Client: Which surface does my nanobody cover on its target, a killer toxin Kp4 domain-containing protein from Aspergillaceae?

Target: MKSIAFLLLAVPLSLADNCRPNIQYCGYNLLKRGNYYAQINDALRDANQPTDETHVDQGLFWCTGGANGEITFISFCQSGCHDGGTGRSDWCN

Starting nanobody: QVQLQESGGGLVQAGGSLRLSCAVSGITIGNVNLYWYRQAPGKQRELVAIIVSDGRTIYADSAKGRFTISRDNTKNTVYLQMDNLKPEDTAVYYCNAKRGPDDYWGQGTQVTVSS

Modelled complex:
């Protein structure tokens, strides 16, 4: 469906901020920043991790700095992921 | 008292290799994530590599295929093997351990790659 195809693309990317390179993010902070849900799920699956809401929100991810704001899974924060504040890396409690 | 101490830096010609070591005391390295960062003059510190507590390794694009992070849990030491070095790899290299709010840094070791 050609007319629906445009929704897949430019709108989410043009409205969202990429993660800052070399910063670590809690999943919930990535979700606030941009359209990261699909990337978080991909990163969790690539690391053989569950993709439930808790793993999505409380996962710790590294921003690789690629052109599309690519991320890589670091670890799941069993005691919660702490927001380190603007411009700083987040961490696991 | 947690201490991280880097060694193995120096002057090397382009195309050469160096192996950096980071001796860690005060924490057990198998239980934390370990990082190598670097900082060139006038630039922000940038991540080079991670070894996750479960043993997985993650590399910045600039390091992929040339650098290898590893560890020896019996010596409580993390390593960065750097091959095919380029002048743009010139920087102070820092070892870092993160455990919750705790953020431990070494003093750094200078790597200089001449053309």
């Amino acid at each position: 469906m050609k007319s629906i195809a445009f929704l897949l693309l430019a709108v989410p990317l043009s409205l969202a901020d990429n993660c800052r390179p070399n910063i670590q993010y809690c999943g919930y902070n990535l979700l606030k920043r941009g359209n990261y849900y699909a990337q978080i799920n991909d990163a969790l699956r690539d690391a053989n991790q569950p993709t439930d809401e808790t793993h999505v929100d409380q996962g710790l991810f590294w921003c690789t700095g690629g052109a599309n704001g690519e991320i890589t899974f670091i670890s799941f924060c069993q005691s919660g992921c702490h927001d380190g504040g603007t411009g700083r890396s987040d961490w696991c409690n | 008292q947690v201490q991280l101490q880097e060694s193995g830096g120096g002057l090397v010609q382009a195309g050469g290799s160096l192996r950096l070591s980071c001796a860690v005391s005060g924490i057990t390295i198998g239980n934390v994530n370990l990082y190598w960062y670097r900082q060139a003059p006038g630039k922000q510190r940038e991540l080079v590599a991670i070894i996750v507590s479960d043993g997985r390794t993650i590399y910045a694009d600039s390091a992929k295929g040339r650098f290898t992070i590893s560890r020896d849990n019996t010596k409580n030491t993390v390593y960065l093997q750097m091959d095919n070095l380029k002048p743009e790899d010139t920087a102070v290299y820092y070892c870092n351990a993160k455990r919750g709010p705790d953020d431990y840094w070494g003093q750094g070791t200078q790597v200089t790659v001449s053309s």

Consultant: It covers a patch of strands and a nearby loop. Numbering sequentially along each chain, binder Y35 hydrogen-bonds to target Q24, and binder L47 makes a backbone hydrogen bond with target N22. Binder L47, I50, I58 and A60 gather around target W62. Binder R56 hydrogen-bonds to the backbone of target F73 and I74, while P101 in CDR3 rests on target W91. All structures and effects here are computed, not measured.

Client: With I58S and K98T, is binding tightened or loosened?

Consultant: Loosened, by the look of the prediction. I58 in CDR2 lies against target W62 and T72, while K98 in CDR3 grazes target Q24. The candidate has no reliable pose, but small, polar serine probably covers the tryptophan poorly.

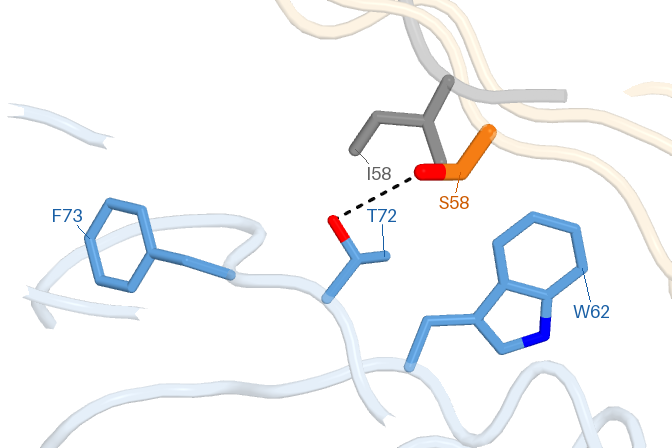
I58S near target W62, T72 and F73, with the old side chain gray, the new one orange and target residues blue. These views use one predicted model apiece and draw its polar contacts as dashes; a bond that most other predictions lack is treated as absent in the text.

Client: Do N33D and Y59W compromise binding relative to the starting design?

Consultant: Yes, they are predicted to. N33 in CDR1 brushes target I74 and S75, and Y59 in CDR2 brushes target W62. Added charge or bulk may fit badly there, though the new placement is too uncertain to tell.

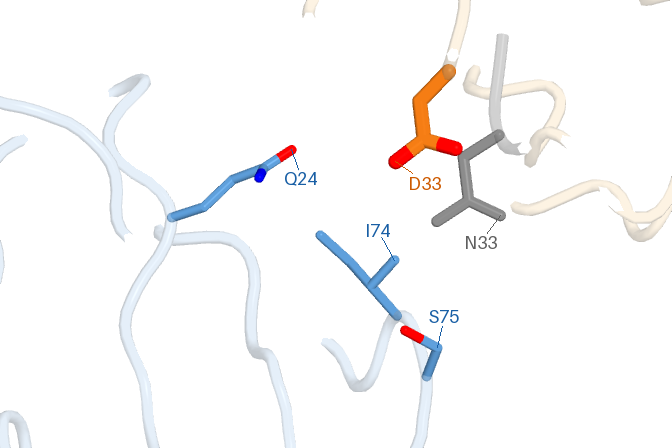
N33D near target Q24, I74 and S75.

Client: Can the N33G, G100Q candidate out-bind the starting design?

Consultant: No, it falls far short in the prediction, with no dependable pose. G100 in CDR3 skims target W91 and C92, where glutamine may lack room. Glycine at 33 could also make CDR1 floppier.

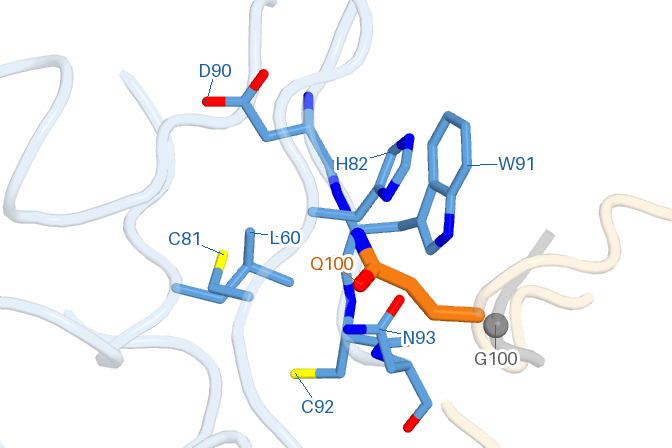
G100Q, overlaid on the earlier pose, near target D90, W91 and C92.

Client: Give me a call on R56L with P101V: keep, cut, or indifferent?

Consultant: Cut; predicted binding worsens sharply, and no clear pose emerges. Leucine cannot make the side-chain hydrogen bonds that R56 offers the backbone of target F73 and I74. Valine also removes the rigid proline ring resting on target W91.

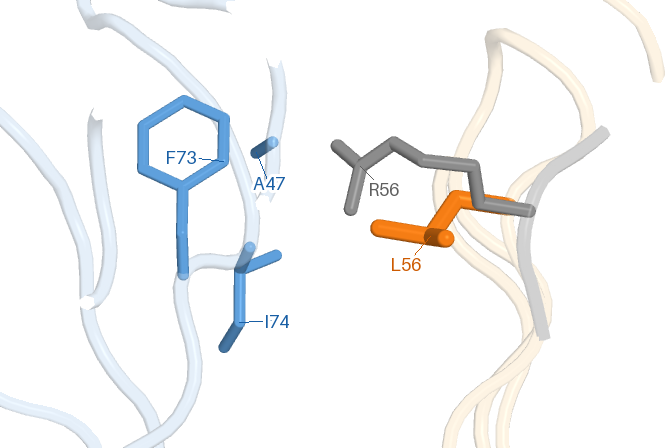
R56L, overlaid on the earlier pose, near target F73 and I74.

Client: Do V52F and K98L tighten binding or loosen it?

Consultant: They appear to loosen it greatly in the model. V52 in CDR2 just reaches target I74, and K98 just reaches target Q24. Phenylalanine may crowd that edge, but without a trustworthy pose I cannot separate the replacements.

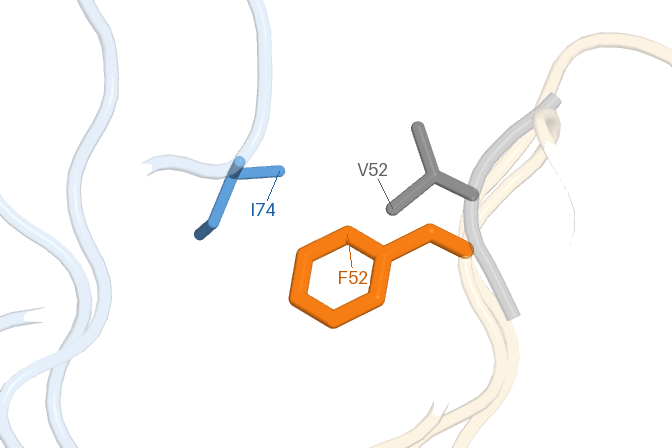
V52F near target I74.

Client: Do Y35N and K98F compromise binding?

Consultant: No, they are a predicted improvement, and both carry forward into the best design so far. Y35 in CDR1 bonds to and leans on target Q24, whereas N35 makes no steady contact. F98, however, settles against target Q24, S89 and W91, which suggests this spot prefers a nonpolar side chain to lysine.

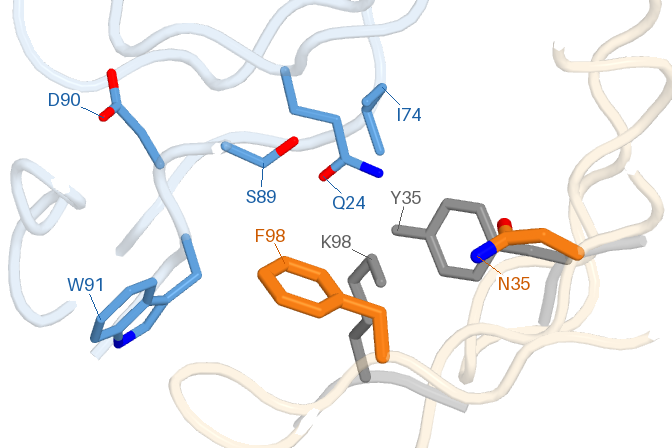
Y35N and K98F near target Q24, S89 and W91.

Client: Can F98M with D103N out-bind the best design so far?

Consultant: No, the model puts it far behind and cannot place it reliably. Flexible methionine may not reproduce the fit of F98 against target Q24, S89 and W91. D103 in CDR3 has no steady contact, so the contacts say nothing about losing its charge.

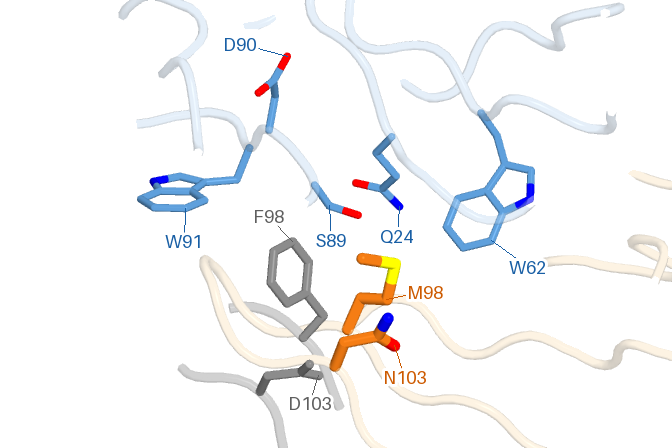
F98M and D103N near target Q24, S89 and W91.

Client: Keep, cut, or indifferent on T28I with F98L?

Consultant: Keep both; predicted binding improves, making this the best design so far. Neither residue at 28, in CDR1, holds the target. L98 stays against target Q24 and S89 but leaves W91. Binder N35 now hydrogen-bonds to target Q24, binder R99 to the backbone of target C92, and binder D103 forms a salt bridge with target R88. These polar gains may outweigh lost packing by binder I50 and P101.

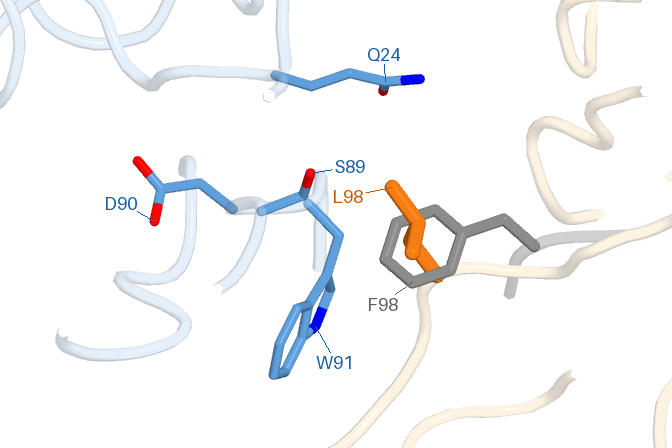
F98L near target Q24, S89 and W91.

Client: With D102G and D103S, is binding tightened or loosened?

Consultant: Seemingly neither in the prediction, so they are not adopted. CDR3 position 102 shifts from grazing target R88 to grazing W91, and S103 gives up the salt bridge. Other contacts go too, but there may be compensation: binder Y37 bonds to the backbone of target N22, and binder I50 and L98 meet target W62 and W91, respectively.

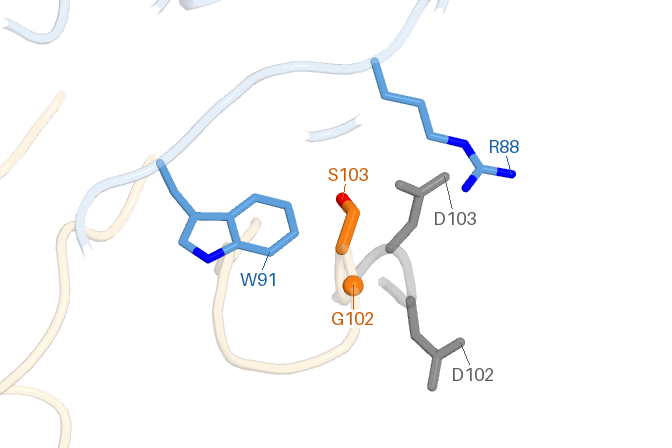
D102G and D103S near target R88 and W91.

Client: Do V52I and R99A compromise binding?

Consultant: Yes, severely, according to the model, which finds no convincing pose. Alanine removes the arginine that bonds to the backbone of target C92, and isoleucine adds bulk beside target I74 and S75. Either could be responsible.

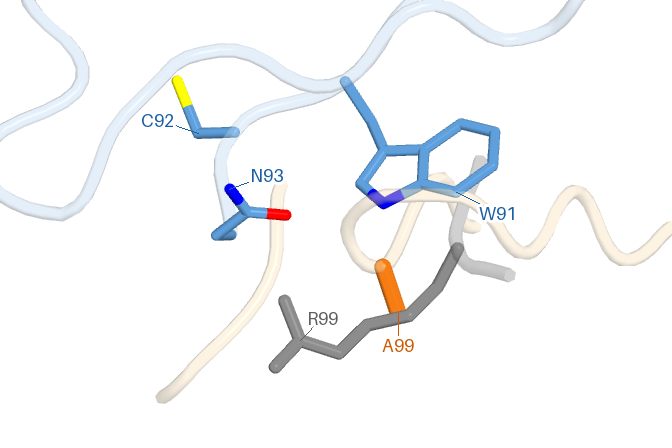
R99A, overlaid on the earlier pose, near target W91, C92 and N93.

Client: Can L98Y with G100A out-bind the best design so far?

Consultant: No, predicted binding falls far short, and the placement is unclear. Tyrosine brings a larger, hydroxyl-tipped ring to target Q24 and S89. Alanine may restrict the turn where G100 passes target R88 and W91.

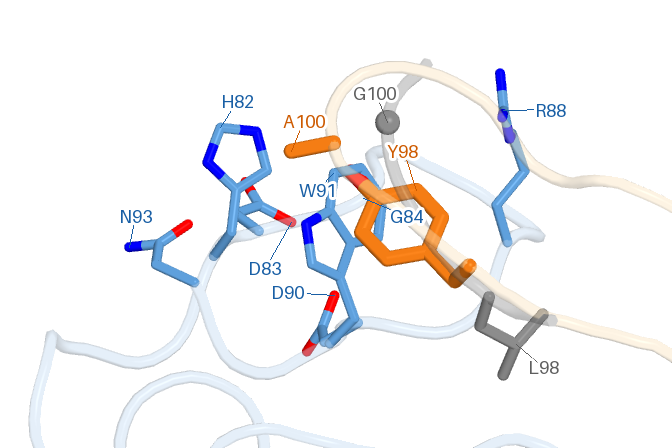
L98Y and G100A, overlaid on the earlier pose, near target R88, D90 and W91.

Client: What is your call on R56H with D102N?

Consultant: Cut; predicted binding worsens. H56 preserves the hydrogen bond to the backbone of target I74, and N102 still grazes target R88. Binder R99 loses its bond to target C92, however, and removing a negative charge near R88 may weaken attraction.

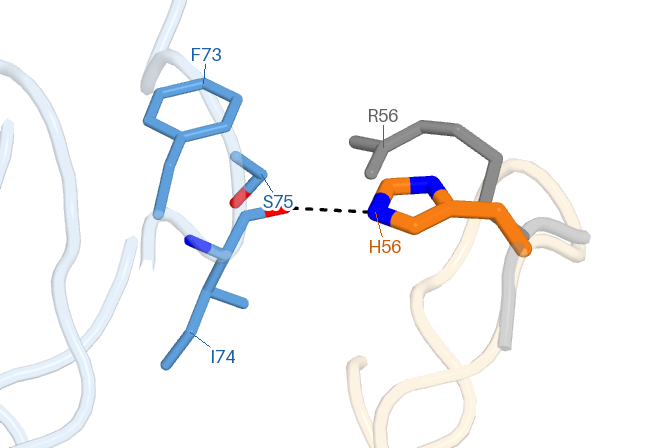
R56H near target F73, I74 and S75.

Client: Is binding tighter or looser with V52W and Y59L?

Consultant: Much looser, by the look of the model, with no settled pose. V52 only brushes target I74 and S75, yet tryptophan may be too large there. Leucine also removes an aromatic ring near target W62.

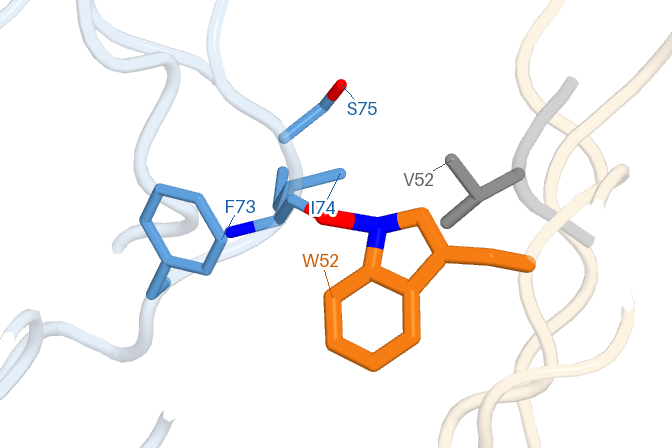
V52W near target F73, I74 and S75.

Client: Do N35L and D103Y compromise binding?

Consultant: Yes, the predicted loss is large, and the pose is unreliable. Leucine cannot replace the hydrogen bond from N35 to target Q24, and uncharged tyrosine cannot form the salt bridge with target R88.

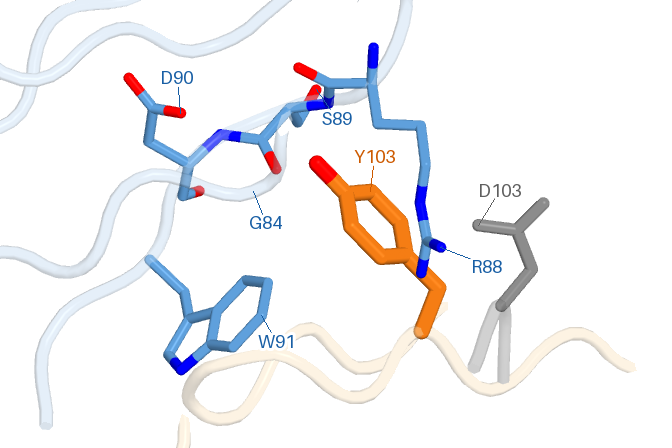
D103Y, overlaid on the earlier pose, near target R88, S89 and W91.

Client: Can N35Y with L98M out-bind the best design so far?

Consultant: No, it is predicted to fall far short. Y35 keeps the bond to target Q24, M98 stays against Q24 and S89, and both reach target W62. But the pose shifts: binder L47 loses target N22, and binder I58 loses W62. The longer side chains may be prying the nanobody from its seat.

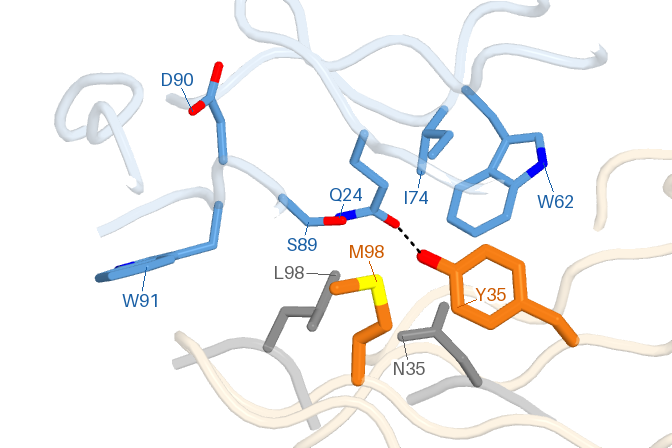
N35Y and L98M near target Q24, W62 and S89.

Client: Keep, cut, or indifferent on L98V with D103W?

Consultant: Cut; modelled binding worsens greatly, without a credible pose. Valine may be too short to reach target Q24 and S89 as leucine does, while tryptophan replaces the charged partner of target R88 with bulk.

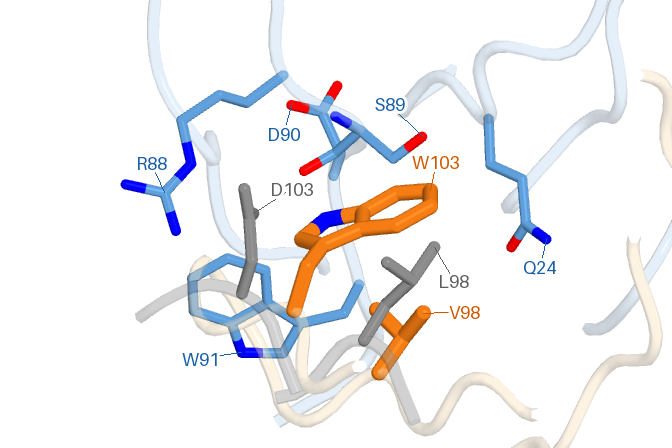
L98V and D103W, overlaid on the earlier pose, near target Q24, R88 and S89.

Client: Do I58G and D103L tighten or loosen binding?

Consultant: They look set to loosen it greatly, and the model cannot place the candidate firmly. Glycine strips away the side chain covering target W62 and I74, and leucine offers target R88 no opposite charge.

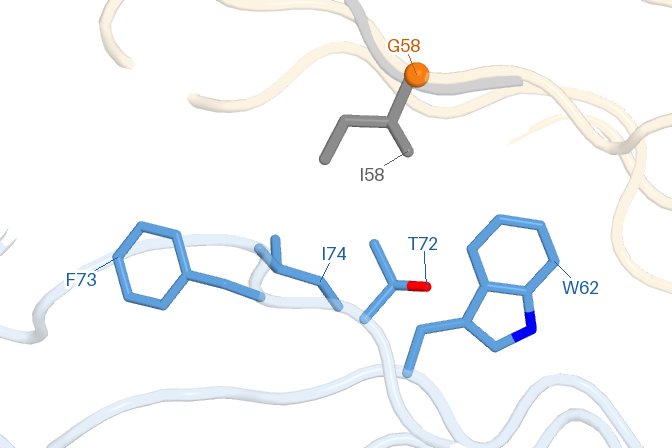
I58G, overlaid on the earlier pose, near target W62, T72 and I74.

Client: Do L34M and R99G compromise binding?

Consultant: No, they bring a large predicted improvement, and both carry forward. Neither residue at 34, in CDR1, holds the target. G99 gives up the bond to target C92 and only skims it and W91. Binder P101 loses a backbone bond to target R88, but binder D102 gains a salt bridge there. Binder L98 reaches target W91, and framework Y37 bonds to the backbone of target N22. Glycine may let CDR3 settle differently, though M34 could contribute from within the fold.

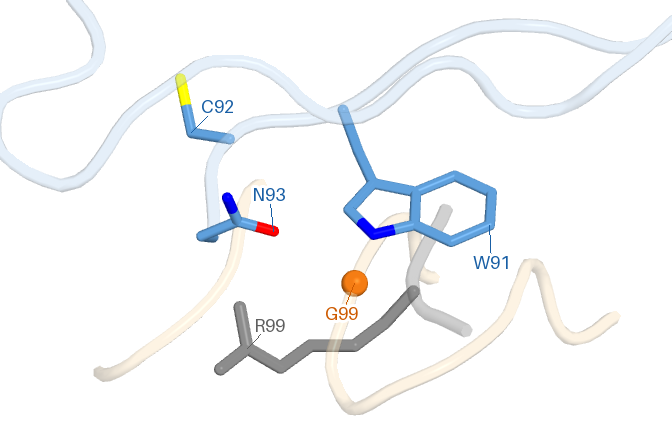
R99G near target W91, C92 and N93.

Client: Which design is best overall, and what does this target want?

Consultant: That last candidate, with T28I, L34M, Y35N, K98L and R99G. Its modelled interface is confident, and its predicted binding is far better than the starting design's.

Best design: QVQLQESGGGLVQAGGSLRLSCAVSGIIIGNVNMNWYRQAPGKQRELVAIIVSDGRTIYADSAKGRFTISRDNTKNTVYLQMDNLKPEDTAVYYCNALGGPDDYWGQGTQVTVSS

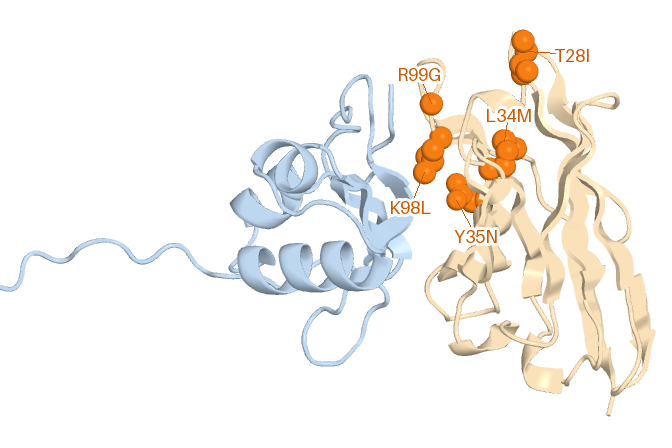
The whole final complex, with the target pale blue, the binder pale orange and side chains that differ from the start as orange spheres.

Replacements came in pairs, so individual preferences are inferences. The predictions favor nonpolar binder residues at 47, 50, 58 and 60 over target W62 and I74, and leucine at 98 against target Q24, S89 and W91. They favor hydrogen bonds from binder N35 to target Q24, from binder Y37 and L47 to target N22, and from binder R56 to the backbone of target I74.

In CDR3, they favor glycines at 99 and 100 and aspartates at 102 and 103 facing target R88, although an earlier design tolerates losing both charges. They argue against enlarging binder residues 52 or 100, shrinking 58, putting bulky nonpolar groups at 103, or combining tyrosine at 35 with methionine at 98.